# Side-chain replacements in a minibinder against calcium-independent phospholipase A2-gamma

The target was calcium-independent phospholipase A2-gamma from the Fusarium fujikuroi species complex.

Target sequence: MEKLILLDELGKCYNYAGEYEKAIASLDMGIDAAESKIAKDGPLLIGIKNNLAYAYEQKGEHKKSITLLEETLPIQQRKILGKTHFDTLKIQVYLIEQYCKIKEFTKAIALLEELVPIQRKVLGQIHKKTTSSENYLAELYLENRNVYTALKLYEHIISMR

Starting binder sequence: MYSEKEIDEFLNYMLIALFLASDDIPDFWEEERKELKEEIKEYLEQGYSLEEIKNILLEKYIQ

Here is the predicted structure of the unmutated complex.
Amino acid sequence: MEKLILLDELGKCYNYAGEYEKAIASLDMGIDAAESKIAKDGPLLIGIKNNLAYAYEQKGEHKKSITLLEETLPIQQRKILGKTHFDTLKIQVYLIEQYCKIKEFTKAIALLEELVPIQRKVLGQIHKKTTSSENYLAELYLENRNVYTALKLYEHIISMR
Amino acid sequence: MYSEKEIDEFLNYMLIALFLASDDIPDFWEEERKELKEEIKEYLEQGYSLEEIKNILLEKYIQ
């Protein structure tokens, strides 16, 4: 238990310092040490996996990062921090960006559809970051051959201006 | 006067707002969150409303 906590903390520190290879090494050791000792859906193991995913993302290893976050996000939403927590939102944004980079547009759309209402509420409907995300969502609809949905969203964006 | 729970709830809201408003997505590591929480407490002690603090911090941290 104490070794596992120290490996997690060391991995977080390496991530903060930009030492992503060292972060991965420490966090992998933490996962190996945890395998039979702690709950698979508990906050410590989920946190280790999220930190590992962050290091992979920073290195451009998007598929490895996505695999981890697809596992951890539902657990974090339901059992740990909830859907309204900042760290849950960070995971969603990281996933959107990575899904786009590997051209998983259906999955990116699903998460961006959840993000846009939050941006509207928190920043406002006419805020440039809100409208940029709406434009980006419309572009993703076109990439995914959802032409009528994209058209309706563009018409909505224009009508607000 | 705000409780620690209410301040933590507003901190969570502010982290979301700053993160979503930024062109460079800030990660807000634990020390940075502590600093932001103390800054929020300082504005509350000066008598600012939560809405005023939101606007102040968004203007300060967003170029």

All structures and binding outcomes here were computed, and none was tested experimentally.

## K54R

Replacing K54 with arginine in the binder's third helix left predicted binding essentially unchanged. Both side chains hydrogen-bonded to the backbone of target V122, so either long, basic donor seemed adequate. The parent sequence kept its lysine.

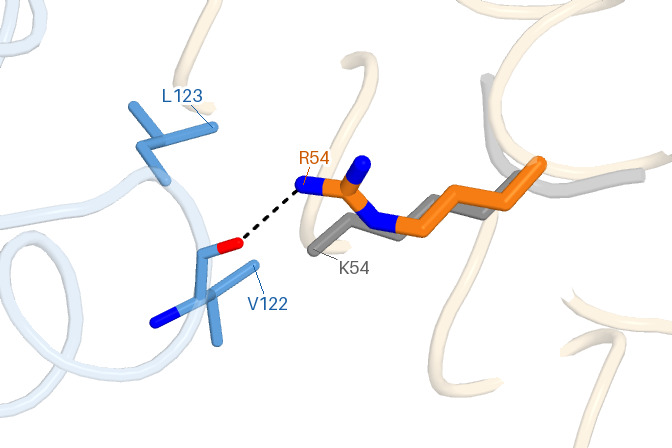
K54R near target V122 and L123, with the old side chain in gray, the new one in orange and target residues in blue. Dashes in these pictures mark polar contacts in a single prediction; the text counts only contacts that most of the models share.

## I16S

I16S, in the binder's first helix, was predicted to impair binding severely. Isoleucine had packed against target F86 and L89, whereas the mutant could not be placed reliably on the target. Small, polar serine probably could not fill that hydrophobic space.

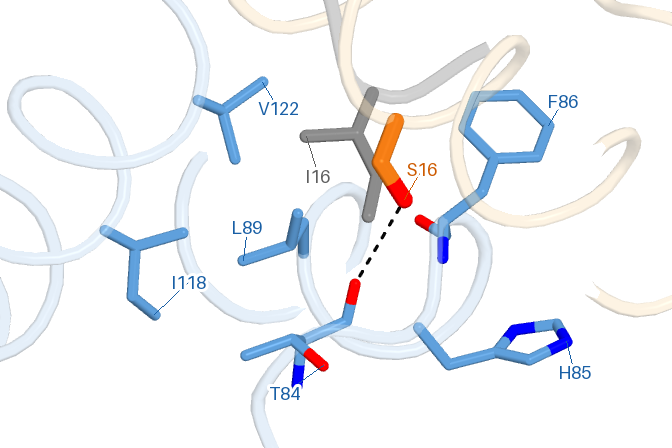
I16S with target T84, H85, F86, L89, I118 and V122.

## F28R

Predicted binding declined with F28R, in the loop after the first helix. Phenylalanine had rested against target F86, but arginine found no stable partner. Binder D27 also lost its backbone hydrogen bond to target K90, and binder W29 lost its packing against target N15 and Y54. The aromatic ring may therefore have steadied the surrounding loop.

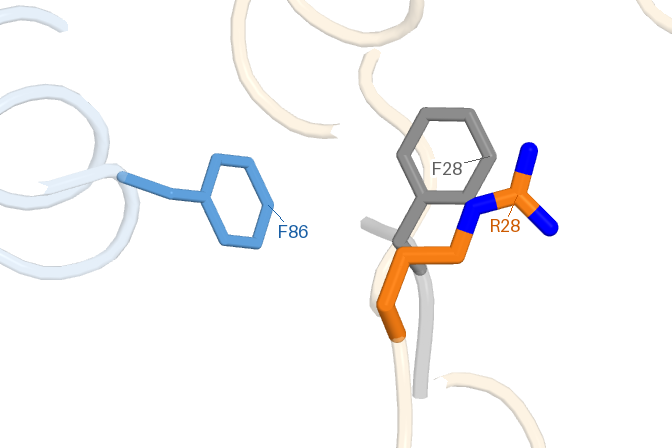
F28R beside target F86.

## I16F

The I16F replacement was predicted to impair binding sharply. No trustworthy complex emerged to show what became of isoleucine's contacts with target F86 and L89. Since phenylalanine is also hydrophobic, the position apparently required a particular size and shape as well.

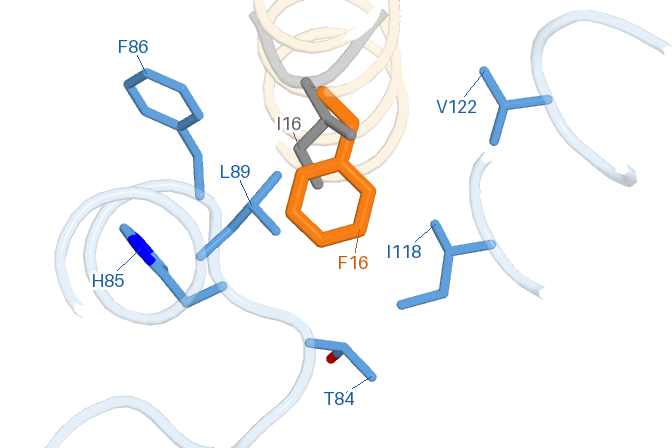
I16F among target T84, H85, F86, L89, I118 and V122.

## A21N

At the end of the first helix, A21N was predicted to impair binding. Asparagine traded alanine's packing on target L123 for a hydrogen bond to target H127. Meanwhile, the hydrogen bonds from binder S22 to target K129 and from binder K54 to target V122 disappeared. The larger side chain may have disturbed a close fit.

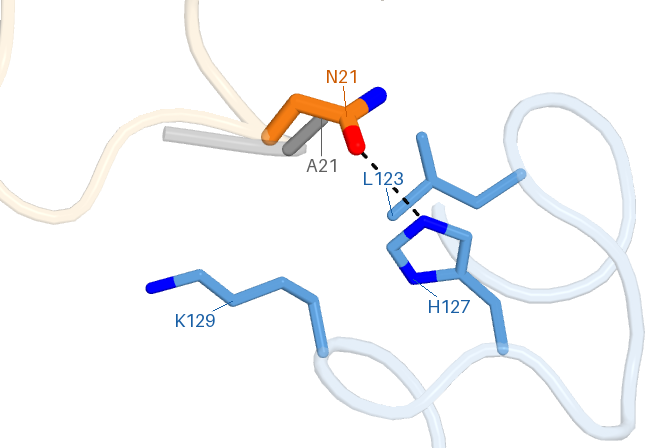
A21N with target L123, H127 and K129.

## D23E

Lengthening the binder's loop residue D23 to glutamate made no appreciable difference to predicted binding. The salt bridge moved from target K129 to the adjacent K128, plausibly an even exchange. Aspartate stayed in the parent sequence.

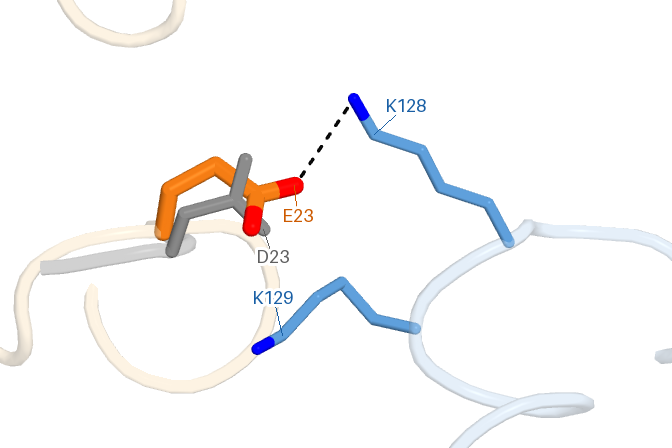
D23E beside target K128 and K129.

## L15W

The L15W mutant was predicted to bind far more weakly. From the first helix, leucine had packed against target F86; with tryptophan, the binder's placement became uncertain. The bulky indole may have been too large for a spot where several binder side chains converged on the same target ring.

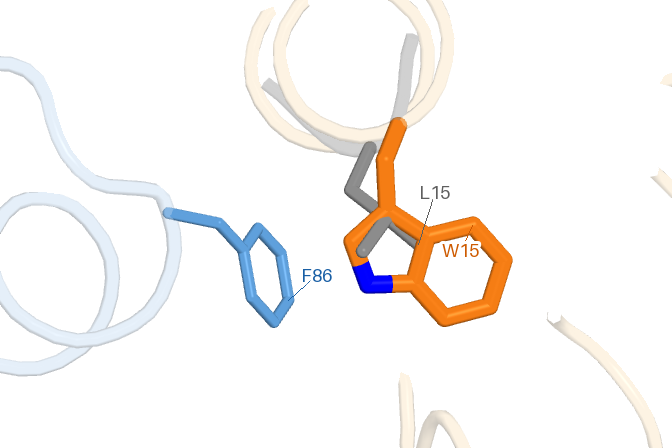
L15W next to target F86.

## Y13K

Y13K, also in the first helix, was predicted to impair binding. Tyrosine had lain against target V122, while lysine made no lasting contact, probably because it lacked the ring's broad surface. Binder L20 picked up V122, but binder K54 lost its hydrogen bond there, and binder E30 came close to the similarly charged target E9.

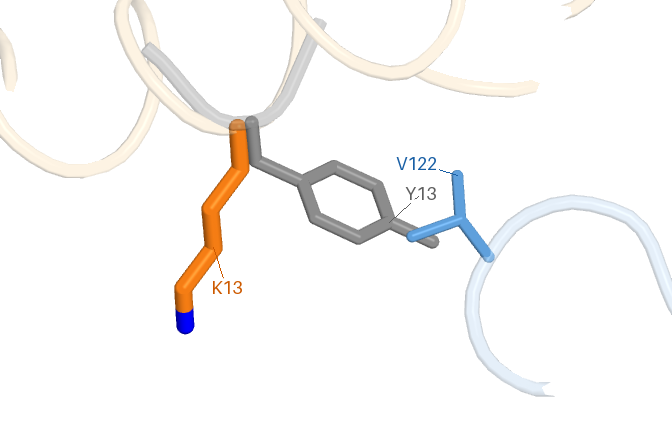
Y13K beside target V122.

## L20R

A large loss of predicted binding followed L20R. This first-helix leucine had nestled against target L89, Q119 and L123, and the mutant yielded no dependable bound structure. Putting a charged group into such a largely nonpolar pocket was the likely cost.

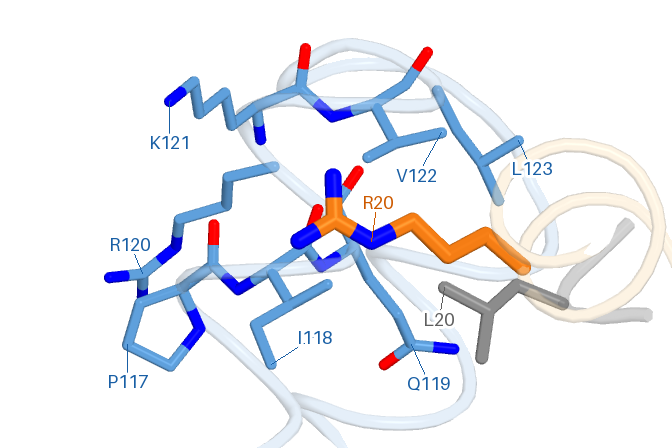
L20R, laid onto the parent's pose, with target residues P117 through L123.

## D27Q

In the binder's loop, D27Q was predicted to improve binding, and this mutant became the parent sequence. Like aspartate, glutamine packed against target Y54, hydrogen-bonded to target Y94 and made a backbone hydrogen bond to target K90. It gave up the hydrogen bond to Y54, so the contacts alone did not explain the gain. A neutral amide may simply have been easier to bury beside the tyrosines than a carboxylate.

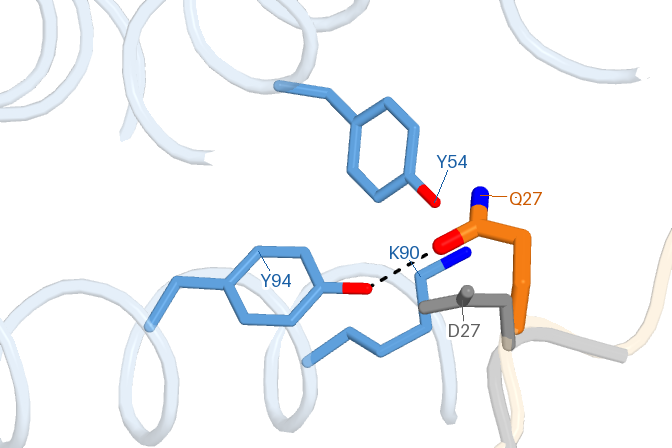
D27Q with target Y54, K90 and Y94.

## I25V

Predicted binding held about steady with I25V, in the same loop. Isoleucine had packed against target Y94, whereas the shorter valine only grazed target Y94 and E97. The missing methyl group seemed to matter little, and the parent sequence retained isoleucine.

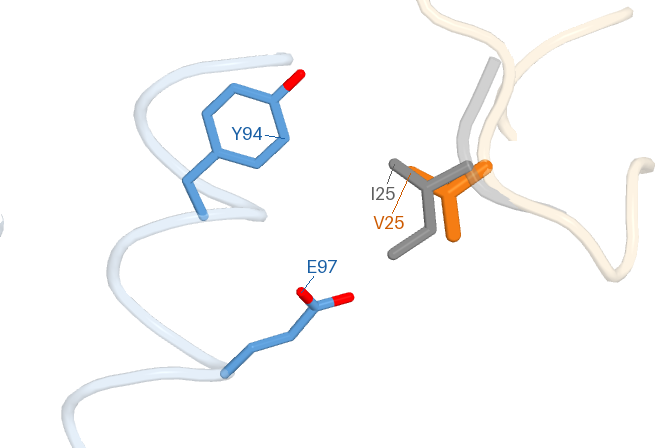
I25V near target Y94 and E97.

## F19M

F19M, in the first helix, was predicted to improve binding and was carried forward alongside D27Q. Methionine preserved phenylalanine's contacts with target F86, K90 and V93 and also reached L89. Binder L20 shifted from target L89 to L115, binder A21 regained target L123, and binder I25 added packing against target K90. The flexible side chain perhaps let the helix settle more closely than the rigid ring had.

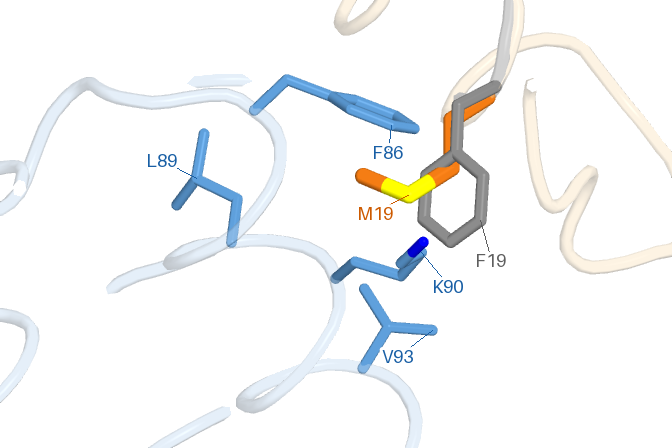
F19M among target F86, L89, K90 and V93.

## I16Y

Tyrosine in place of the binder's I16 was predicted to impair binding greatly. It kept target F86 and L89 and added T84, H85 and I118, while binder L20 gained contacts with target L89 and Q119. However, binder N12 exchanged its hydrogen bonds to the backbone of target T84 and F86 for bonding to H85, and binder M19 lost target V93. The ring seemed to gain surface by displacing its neighbors. Together with serine and phenylalanine, this suggested a site closely fitted to isoleucine.

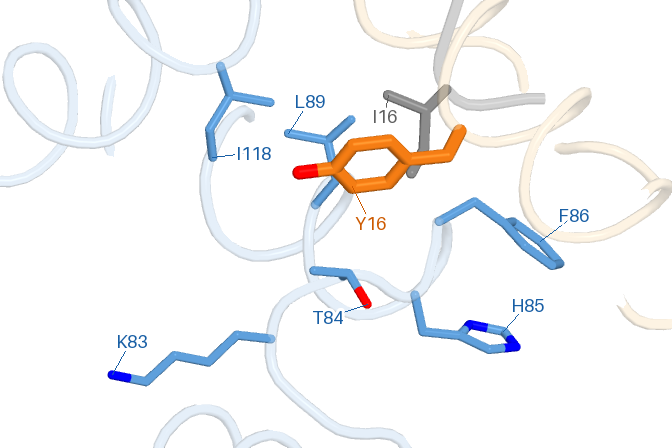
I16Y with target K83, T84, H85, F86, L89 and I118.

## A17L

Enlarging the first-helix residue A17 to leucine was predicted to impair binding. Alanine had only brushed target V122 and L123. Leucine packed against V122, as did binder L20, but binder Y13 lost that contact. L20 also left target L115, and binder A21 left target L123. The extra bulk probably wedged the helix away from the target.

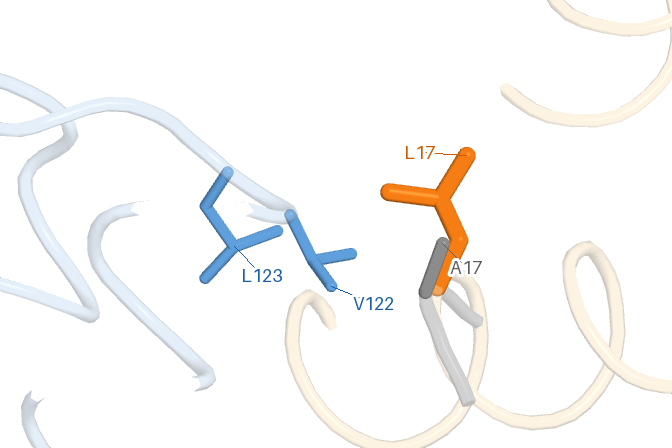
A17L beside target V122 and L123.

## A21I

The A21I mutant was predicted to bind less well. Isoleucine packed against target L123 just as alanine had, and binder L20 gained target V122, so the contacts offered no clear explanation. Since polar asparagine had also fared poorly here, a preference for a small side chain at this helix end seemed plausible.

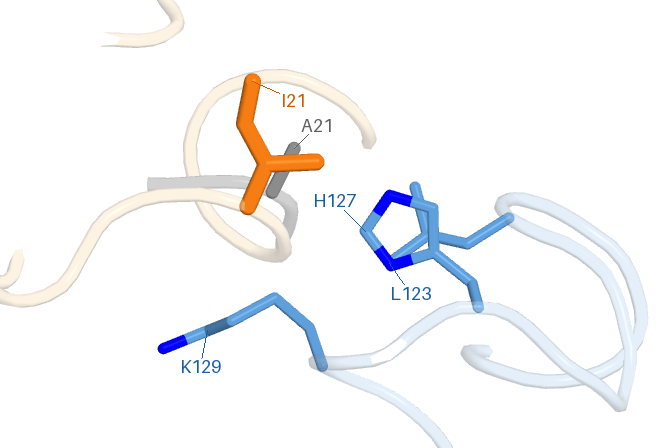
A21I with target L123, H127 and K129.

## N12H

N12H, in the first helix, was predicted to impair binding heavily. Histidine still packed against target H85 but lost asparagine's hydrogen bonds to the backbone of target T84 and F86. The ring presumably could not reproduce the amide's geometry. The same bonds had vanished with I16Y, supporting their role as an anchor.

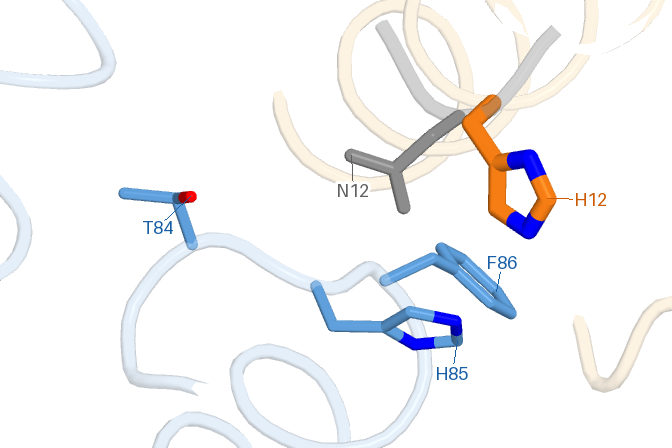
N12H with target T84, H85 and F86.

## What the predictions favored at this target

The best design overall combined D27Q and F19M. It had a confidently modelled interface and was predicted to bind far better than the starting binder.

Final binder sequence: MYSEKEIDEFLNYMLIALMLASDDIPQFWEEERKELKEEIKEYLEQGYSLEEIKNILLEKYIQ

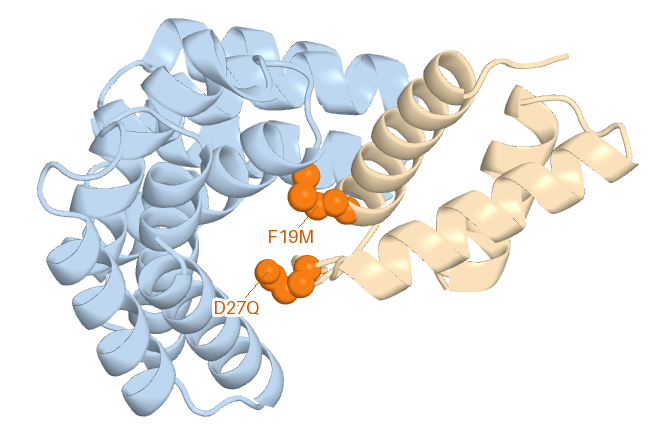
The final complex, with the target in pale blue, the binder in pale orange and side chains that differ from the start as orange spheres.

The predictions favored a helix carrying closely fitted, nonpolar side chains. Binder L15, I16 and M19 gathered around target F86, with I16 and M19 also reaching L89, while binder L20 sat against target L115, I118, Q119 and L123. Aromatic rings suited binder positions 13 and 28, against target V122 and F86, and small alanines suited positions 17 and 21.

Among the polar positions, the models preferred asparagine at binder 12, bonded to the target backbone at T84 and F86, and neutral glutamine at 27, beside target Y54 and Y94. They were more tolerant elsewhere, accepting either acid at binder 23, isoleucine or valine at 25, and lysine or arginine at 54.

The replacements to avoid, on these predictions, were histidine at binder 12, added bulk at 15, 16, 17 or 21, serine at 16, and positive charge at 13, 20 or 28. A new contact was a poor guide to predicted binding when it came at the expense of the existing fit.